Biochemist: A leucine juts from a helix of our target, a bacterial DUF5615 domain-containing protein, and the starting design, a 63-residue minibinder, gathers side chains around it.

The target sequence is: MTDIKLLADMNISPQTVTALQQQGLDIIRVSEVMDGTASDLEILEFARQENRVIVTQDLDFSMLLALGGYNKPSLITLRLSLTDPNIVTQKLIDTIPQVEQILTEGGAVTIEDASVRTRRLPMR

The starting binder is: QSYYEIQLEKAAGMSKEERVDFGAFLFAKKKGLSPSERKEIEDKLRKLSPEEVYDFIDDALAQ

A model of the two together, with the target as the first chain:
Amino acid sequence: MTDIKLLADMNISPQTVTALQQQGLDIIRVSEVMDGTASDLEILEFARQENRVIVTQDLDFSMLLALGGYNKPSLITLRLSLTDPNIVTQKLIDTIPQVEQILTEGGAVTIEDASVRTRRLPMR
Amino acid sequence: QSYYEIQLEKAAGMSKEERVDFGAFLFAKKKGLSPSERKEIEDKLRKLSPEEVYDFIDDALAQ
């Protein structure tokens, strides 16, 4: 598998996190390391400090990365029409190996139903 | 055709400055920003490529 470390936002199912851990991925949930009242910016800063890629279904992280001009953390955003945990899990398993280099270097990856979009960070 | 789709199609036809204005409007409305805070968002969006501002608008409309 990859050396990528992941941080799952709370809108990612625990079933997905468990399945990815069983695939050998280093993934933890935000609730394991932060108070439930942590802001998106606090989550971003933690991820940057710990060199973890954020995984989320919330589009706010992508907008914050664009506005802040940050080169890290890398981000995976899921924009799927169906958010069943099995579908989310399979999309992540299929996509992460294909985007490992940009996630390592600093990138924002958006997974859609039929496509994967990538942008290098900082967005400029 | 949904409201989201109509607005995104409009954004595709916008110049970069029009996209910056629209993106800042959407974000400021979502976050309840003051006029001076909206101006800061515009300045930040101007640093992005036209395609990156379009992606920002897409995210703001979808949420």

How do the two fit together?

Structural biologist: Every structure and every change in binding here is a computer prediction, with nothing measured. That leucine is the target's L67. Binder residues I41, K44 and L45 lie against it, while F27 and F56 cover both it and the target's M63. Around this hydrophobic patch, the binder's K30 and K31 pair with target D60, its D55 with target R117 and R119, and its D58 and D59 with target R79. The binder's L48 and E52 meet M123 in the target's tail.

Biochemist: With that design as the template, what does E51Q do?

Structural biologist: Predicted binding is much weaker. E51, in the binder's fourth helix, only grazes target R119, and with glutamine there the binder has no reliable placement. The substitution keeps the size but removes the charge, so attraction to this arginine-rich surface may matter even without close contact. E51 stays.

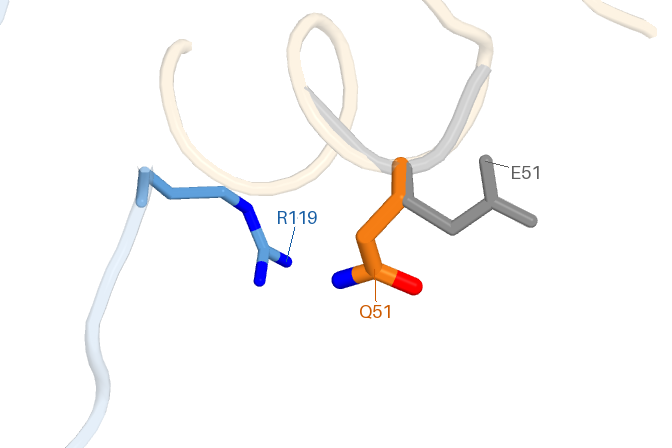
E51Q near target R119, laid onto the template's pose, with the old side chain gray, the new one orange and the target blue. Dashes in these pictures mark polar contacts in a single prediction; the text follows the consensus of the predictions, so the two can differ.

Biochemist: What about F27Y, in the second helix?

Structural biologist: It is expected to help greatly, and this variant becomes the template. Tyrosine covers target M63 and L67 just as phenylalanine does, keeping a broad ring on the hydrophobic patch while adding a hydroxyl. Elsewhere, binder S49 takes over from E52 in hydrogen bonding to the backbone of target R124. Binder E52 gains a salt bridge to target R119, and binder D59 loses its bridge to target R79. The hydroxyl has no evident partner, so the contacts leave the size of the gain unexplained.

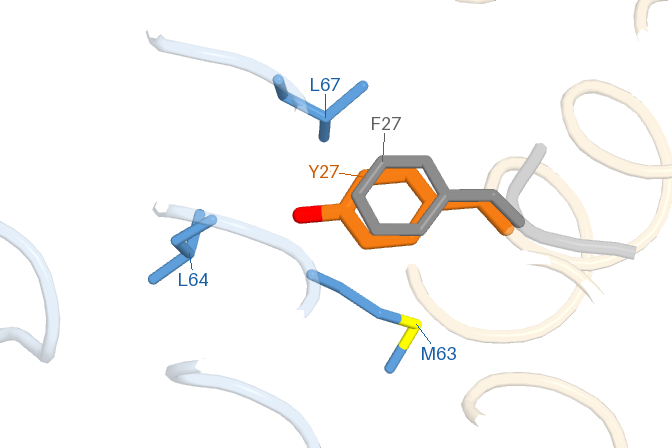
F27Y beside target M63, L64 and L67.

Biochemist: And K30R together with L48D?

Structural biologist: The pair is strongly disfavored by the calculation. In the template, K30 of the second helix rests on target M63, and the loop residue L48 on target A66. The variant has no dependable binding position. Arginine keeps the charge with a bulkier tip, while aspartate puts a charge where a nonpolar contact was. Either could be responsible, and neither is kept.

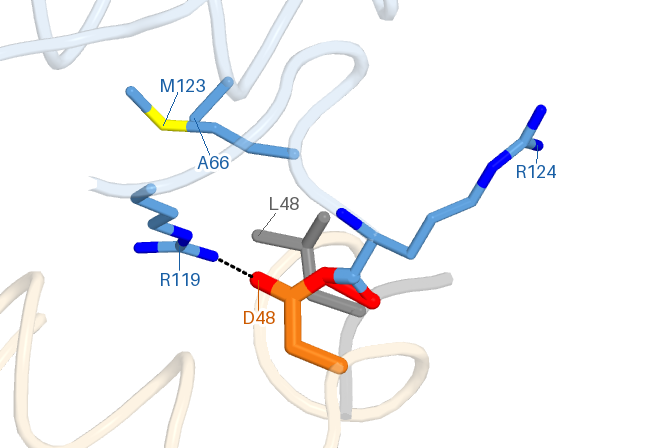
L48D with target A66, R119, M123 and R124.

Biochemist: How does K44H fare?

Structural biologist: The predicted effect is large and negative. K44, in the binder's third helix, lies against target L67, and with histidine the arrangement of the complex becomes uncertain. Lysine has a long, flexible hydrocarbon stem that can pack against a leucine, and a short polar ring probably imitates it poorly.

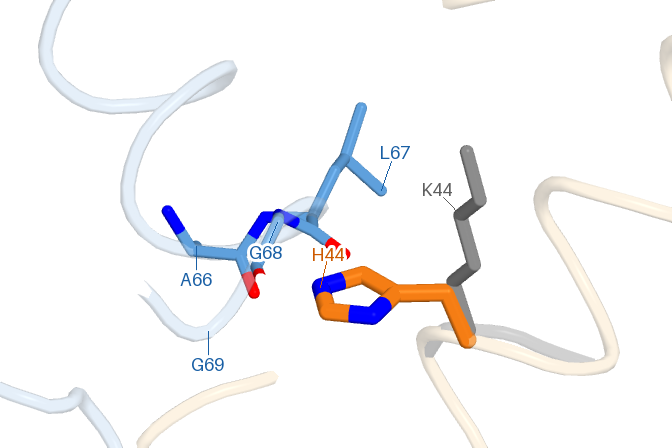
K44H laid onto the template's pose, near target A66, L67, G68 and G69.

Biochemist: What happens with F25A and S34G combined?

Structural biologist: Predicted binding is stronger, and both enter the template. Binder position 25 is in the second helix and 34 in the following loop, and neither holds a steady contact with the target before or after. The binder's E52 regains its hydrogen bond to the backbone of target R124, and its D59 the salt bridge to target R79. The links from binder S49 to target R124 and from binder E52 to target R119 disappear. The effect may come indirectly, through how the helices settle, and I cannot assign it to either substitution.

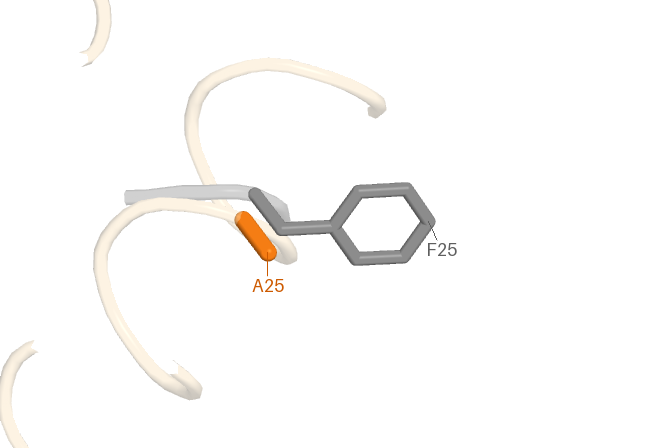
F25A, with no target residue close enough to be drawn.

Biochemist: What does F56V do to this template?

Structural biologist: It is expected to hurt badly. F56 reaches from the binder's fourth helix across target M63 and L67, whereas the valine variant finds no convincing fit. Valine is hydrophobic too, but it is short and branches next to the backbone, so it probably cannot span the same surface. It is also less comfortable in a helix.

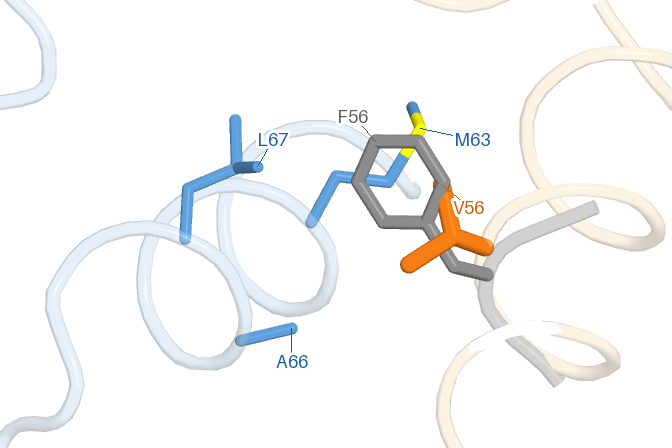
F56V superposed on the template's pose, with target M63, A66 and L67.

Biochemist: And S49D?

Structural biologist: The calculation disfavors it heavily. S49 sits in the loop just before the binder's fourth helix and, in this template, only brushes target R124. Aspartate might seem a natural partner for an arginine, yet the variant cannot be placed with confidence. So faint a contact does not explain the loss.

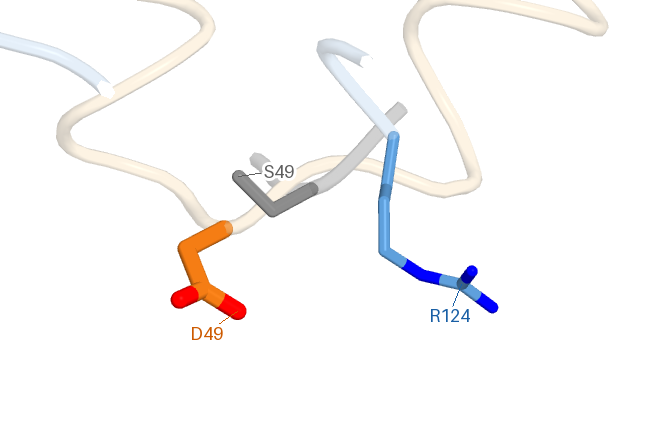
S49D next to target R124.

Biochemist: What about L48D by itself?

Structural biologist: Predicted binding is far weaker. Binder L48 now leans on target M123, and with aspartate no trustworthy complex emerges. A carboxylate prefers water to methionine's nonpolar side chain, which is a plausible cause. This substitution alone is enough to do harm here, though that does not tell us whether K30R is harmless.

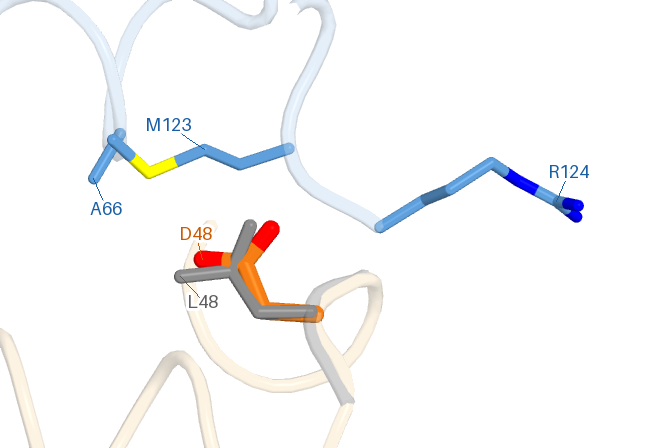
L48D laid onto the template's pose, with target A66, M123 and R124.

Biochemist: Suppose the loop takes L48P and S49R together.

Structural biologist: The predicted effect is strongly negative. The template's contact with target M123 and its light touch on target R124 give way to an unresolved interface. Proline restricts the backbone and lacks leucine's reach, and arginine brings positive charge near a target arginine. Both are reasonable suspects, but this variant cannot separate them.

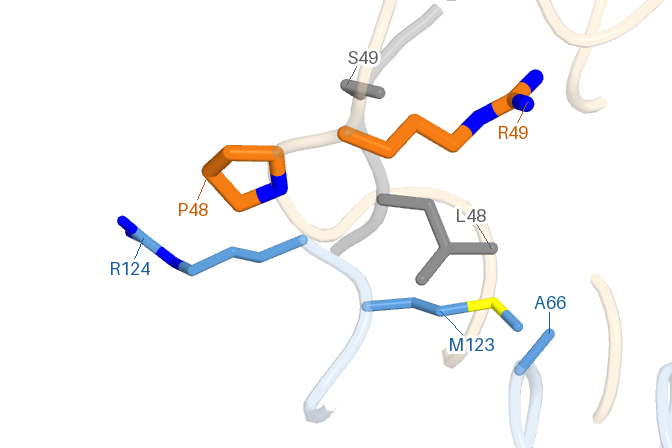
L48P and S49R on the template's pose, near target A66, M123 and R124.

Biochemist: How about S49D with F56Y?

Structural biologist: That combination is expected to hurt a great deal. The template has S49 near target R124 and F56 on target M63 and L67, while the variant has no secure position. A hydroxyl could be awkward to bury on that patch, but S49D already causes a large predicted loss alone, so we learn little about tyrosine at binder position 56.

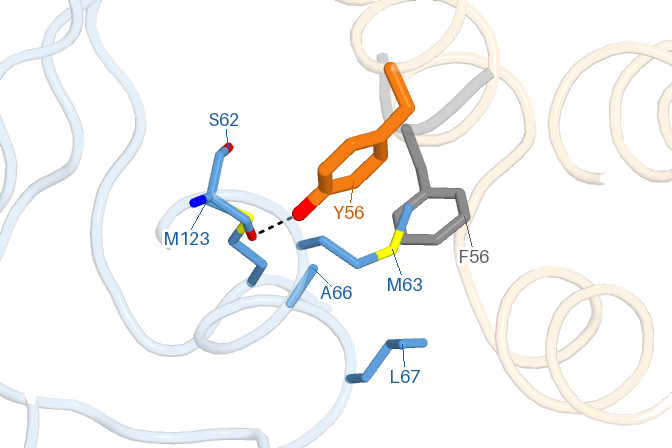
F56Y among target S62, M63, A66, L67 and M123.

Biochemist: What is the prediction for K44F?

Structural biologist: It is sharply disfavored by the calculation. The lysine's packing against target L67 has no reliable counterpart in the variant. Phenylalanine would ordinarily suit a leucine neighbor, so hydrophobicity seems insufficient. Like histidine, it is a rigid ring, and the position may need lysine's flexibility, its charge or both.

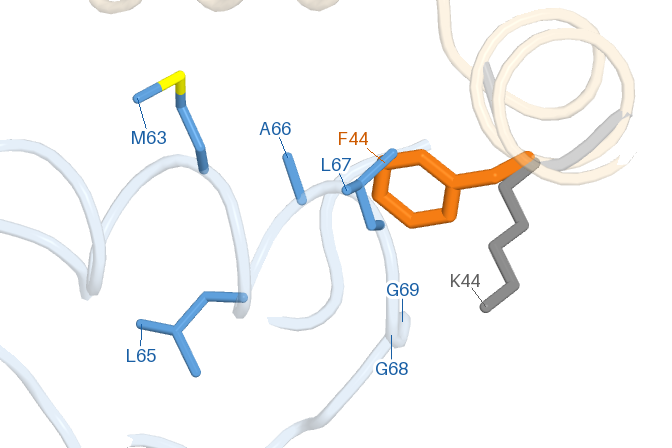
K44F laid onto the template's pose, with target M63, L65, A66, L67, G68 and G69.

Biochemist: And S49Q?

Structural biologist: Predicted binding is much weaker. In place of serine's glancing contact with target R124, there is no well-defined docking. Glutamine is neutral, so charge cannot be the whole story at this position. Its longer side chain may fit the binder's loop poorly.

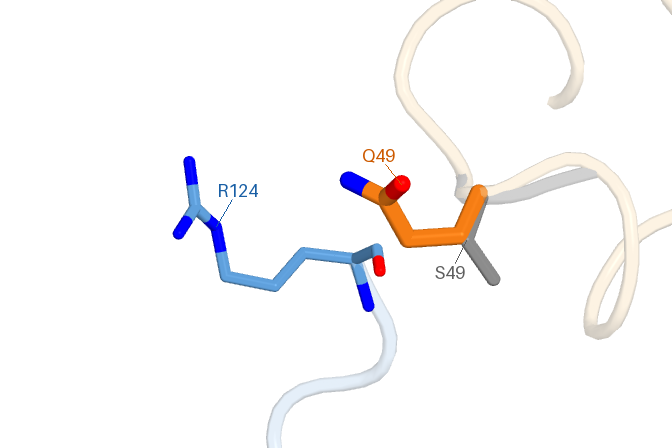
S49Q superposed on the template's pose, beside target R124.

Biochemist: What does S49G give?

Structural biologist: A large negative effect is predicted. Glycine removes the side chain near target R124, and the binder's placement is again doubtful, so excess bulk cannot be the common cause either. My inference is that serine's small hydroxyl shapes the turn into the fourth helix in a way that aspartate, glutamine and glycine do not reproduce here.

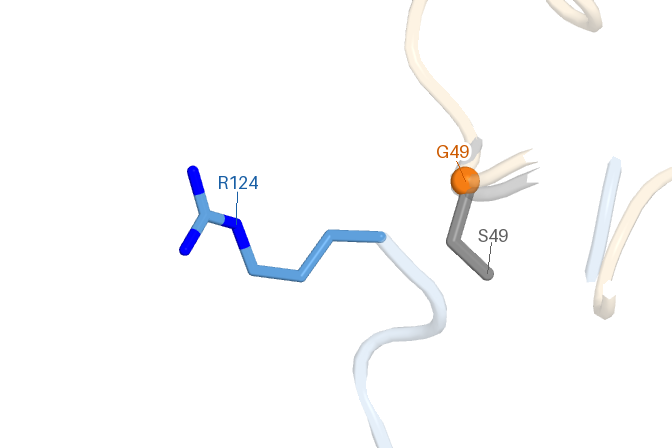
S49G on the template's pose, next to target R124.

Biochemist: How does K44Q compare with the template?

Structural biologist: It is expected to hurt severely. Glutamine is flexible, yet the variant has no credible bound arrangement to replace the one with lysine on target L67. Histidine, phenylalanine and glutamine all lack lysine's combination of a long stem and a full positive charge. That combination may be what counts, although the contacts show only packing.

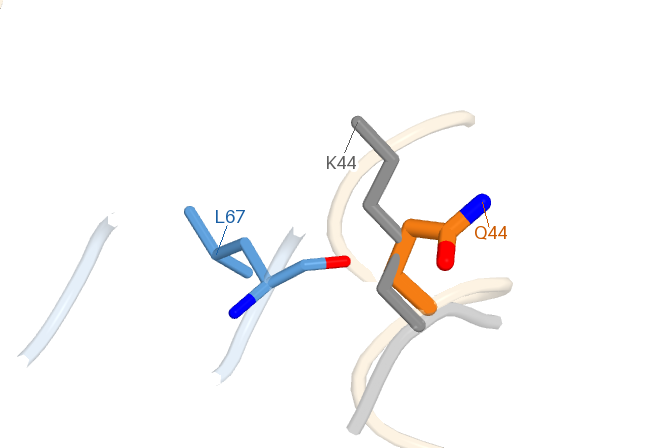
K44Q beside target L67.

Biochemist: What about G34A?

Structural biologist: The calculation strongly disfavors it. Binder G34 has no lasting contact with the target, yet adding a methyl group leaves the complex poorly determined, so the contacts offer no explanation. Glycine and the original serine both suit turns and helix starts better than alanine does, which suggests an effect on the binder's own loop. G34 stays.

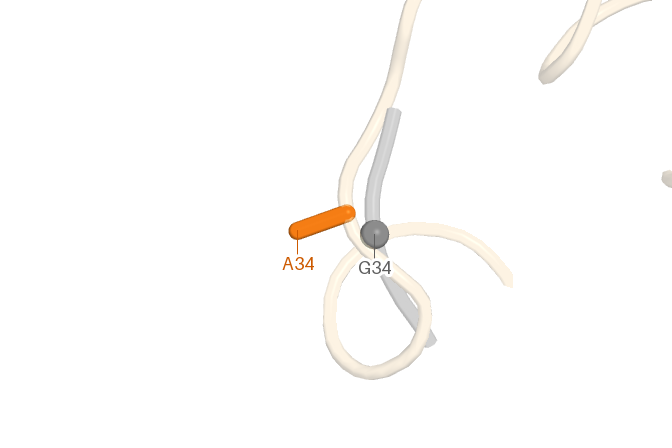
G34A laid onto the template's pose, with no target residue near enough to be drawn.

Biochemist: And E52Y, in the fourth helix?

Structural biologist: The predicted effect is positive, and this variant becomes the template. Glutamate lies against target M123 and R124 and hydrogen bonds to the latter's backbone. Tyrosine gives up that bond, keeps both packing contacts and adds target R119. An aromatic ring suits methionine and can lie along arginine side chains, so broader packing probably outweighs the lost bond and charge.

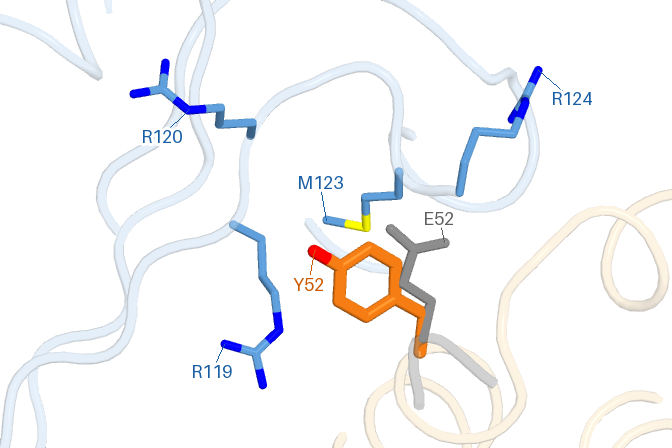
E52Y with target R119, R120, M123 and R124.

Biochemist: What does Y27L do?

Structural biologist: Predicted binding is far weaker, so tyrosine stays. Where the ring sits firmly on target M63 and L67, leucine hardly reaches them, and binder I41 also loses its contact with target L67. Since phenylalanine and tyrosine both cover this patch, the position seems to need the reach and flat face of a ring.

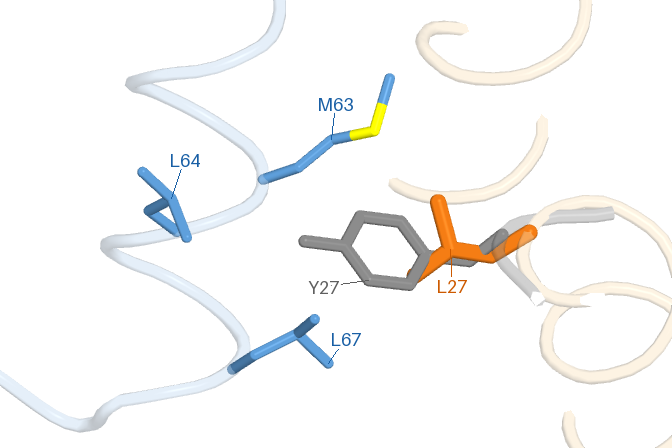
Y27L beside target M63, L64 and L67.

Biochemist: Which design comes out best overall?

Structural biologist: The one carrying F25A, F27Y, S34G and E52Y. Its predicted binding is much stronger than the starting design's, and its interface is modelled with confidence.

Its sequence is: QSYYEIQLEKAAGMSKEERVDFGAALYAKKKGLGPSERKEIEDKLRKLSPEYVYDFIDDALAQ

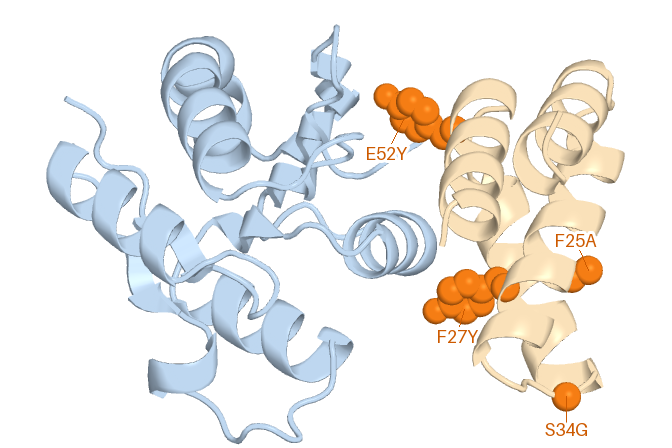
The whole final complex, with the target pale blue, the binder pale orange and the side chains that differ from the start as orange spheres.

Biochemist: So what does this target want from a binder?

Structural biologist: The predictions favor broad coverage of target M63 and L67, with tyrosine at binder position 27 and phenylalanine at 56, supported by the binder's K30, I41, K44 and L45. Around target M123, they favor leucine at binder position 48 and tyrosine at 52, whose ring also meets target R119 and R124.

The favored design also keeps a polar rim, though these residues are not varied here. Binder K31 pairs with target D60, binder D55 with target R117 and R119, and binder D58 and D59 with target R79. Hydrogen bonds join binder Y4 to target R79, binder D59 to target S62, and binder Q63 to target D58 and D60.

On the binder, the predictions argue against shrinking the rings at 27 and 56 to aliphatic side chains, putting aspartate at 48, or trading K44 for a ring or an amide. They also favor keeping E51, S49 and G34, the last arriving together with A25. These residues touch the target little or not at all, yet replacing any of the three can weaken predicted binding greatly.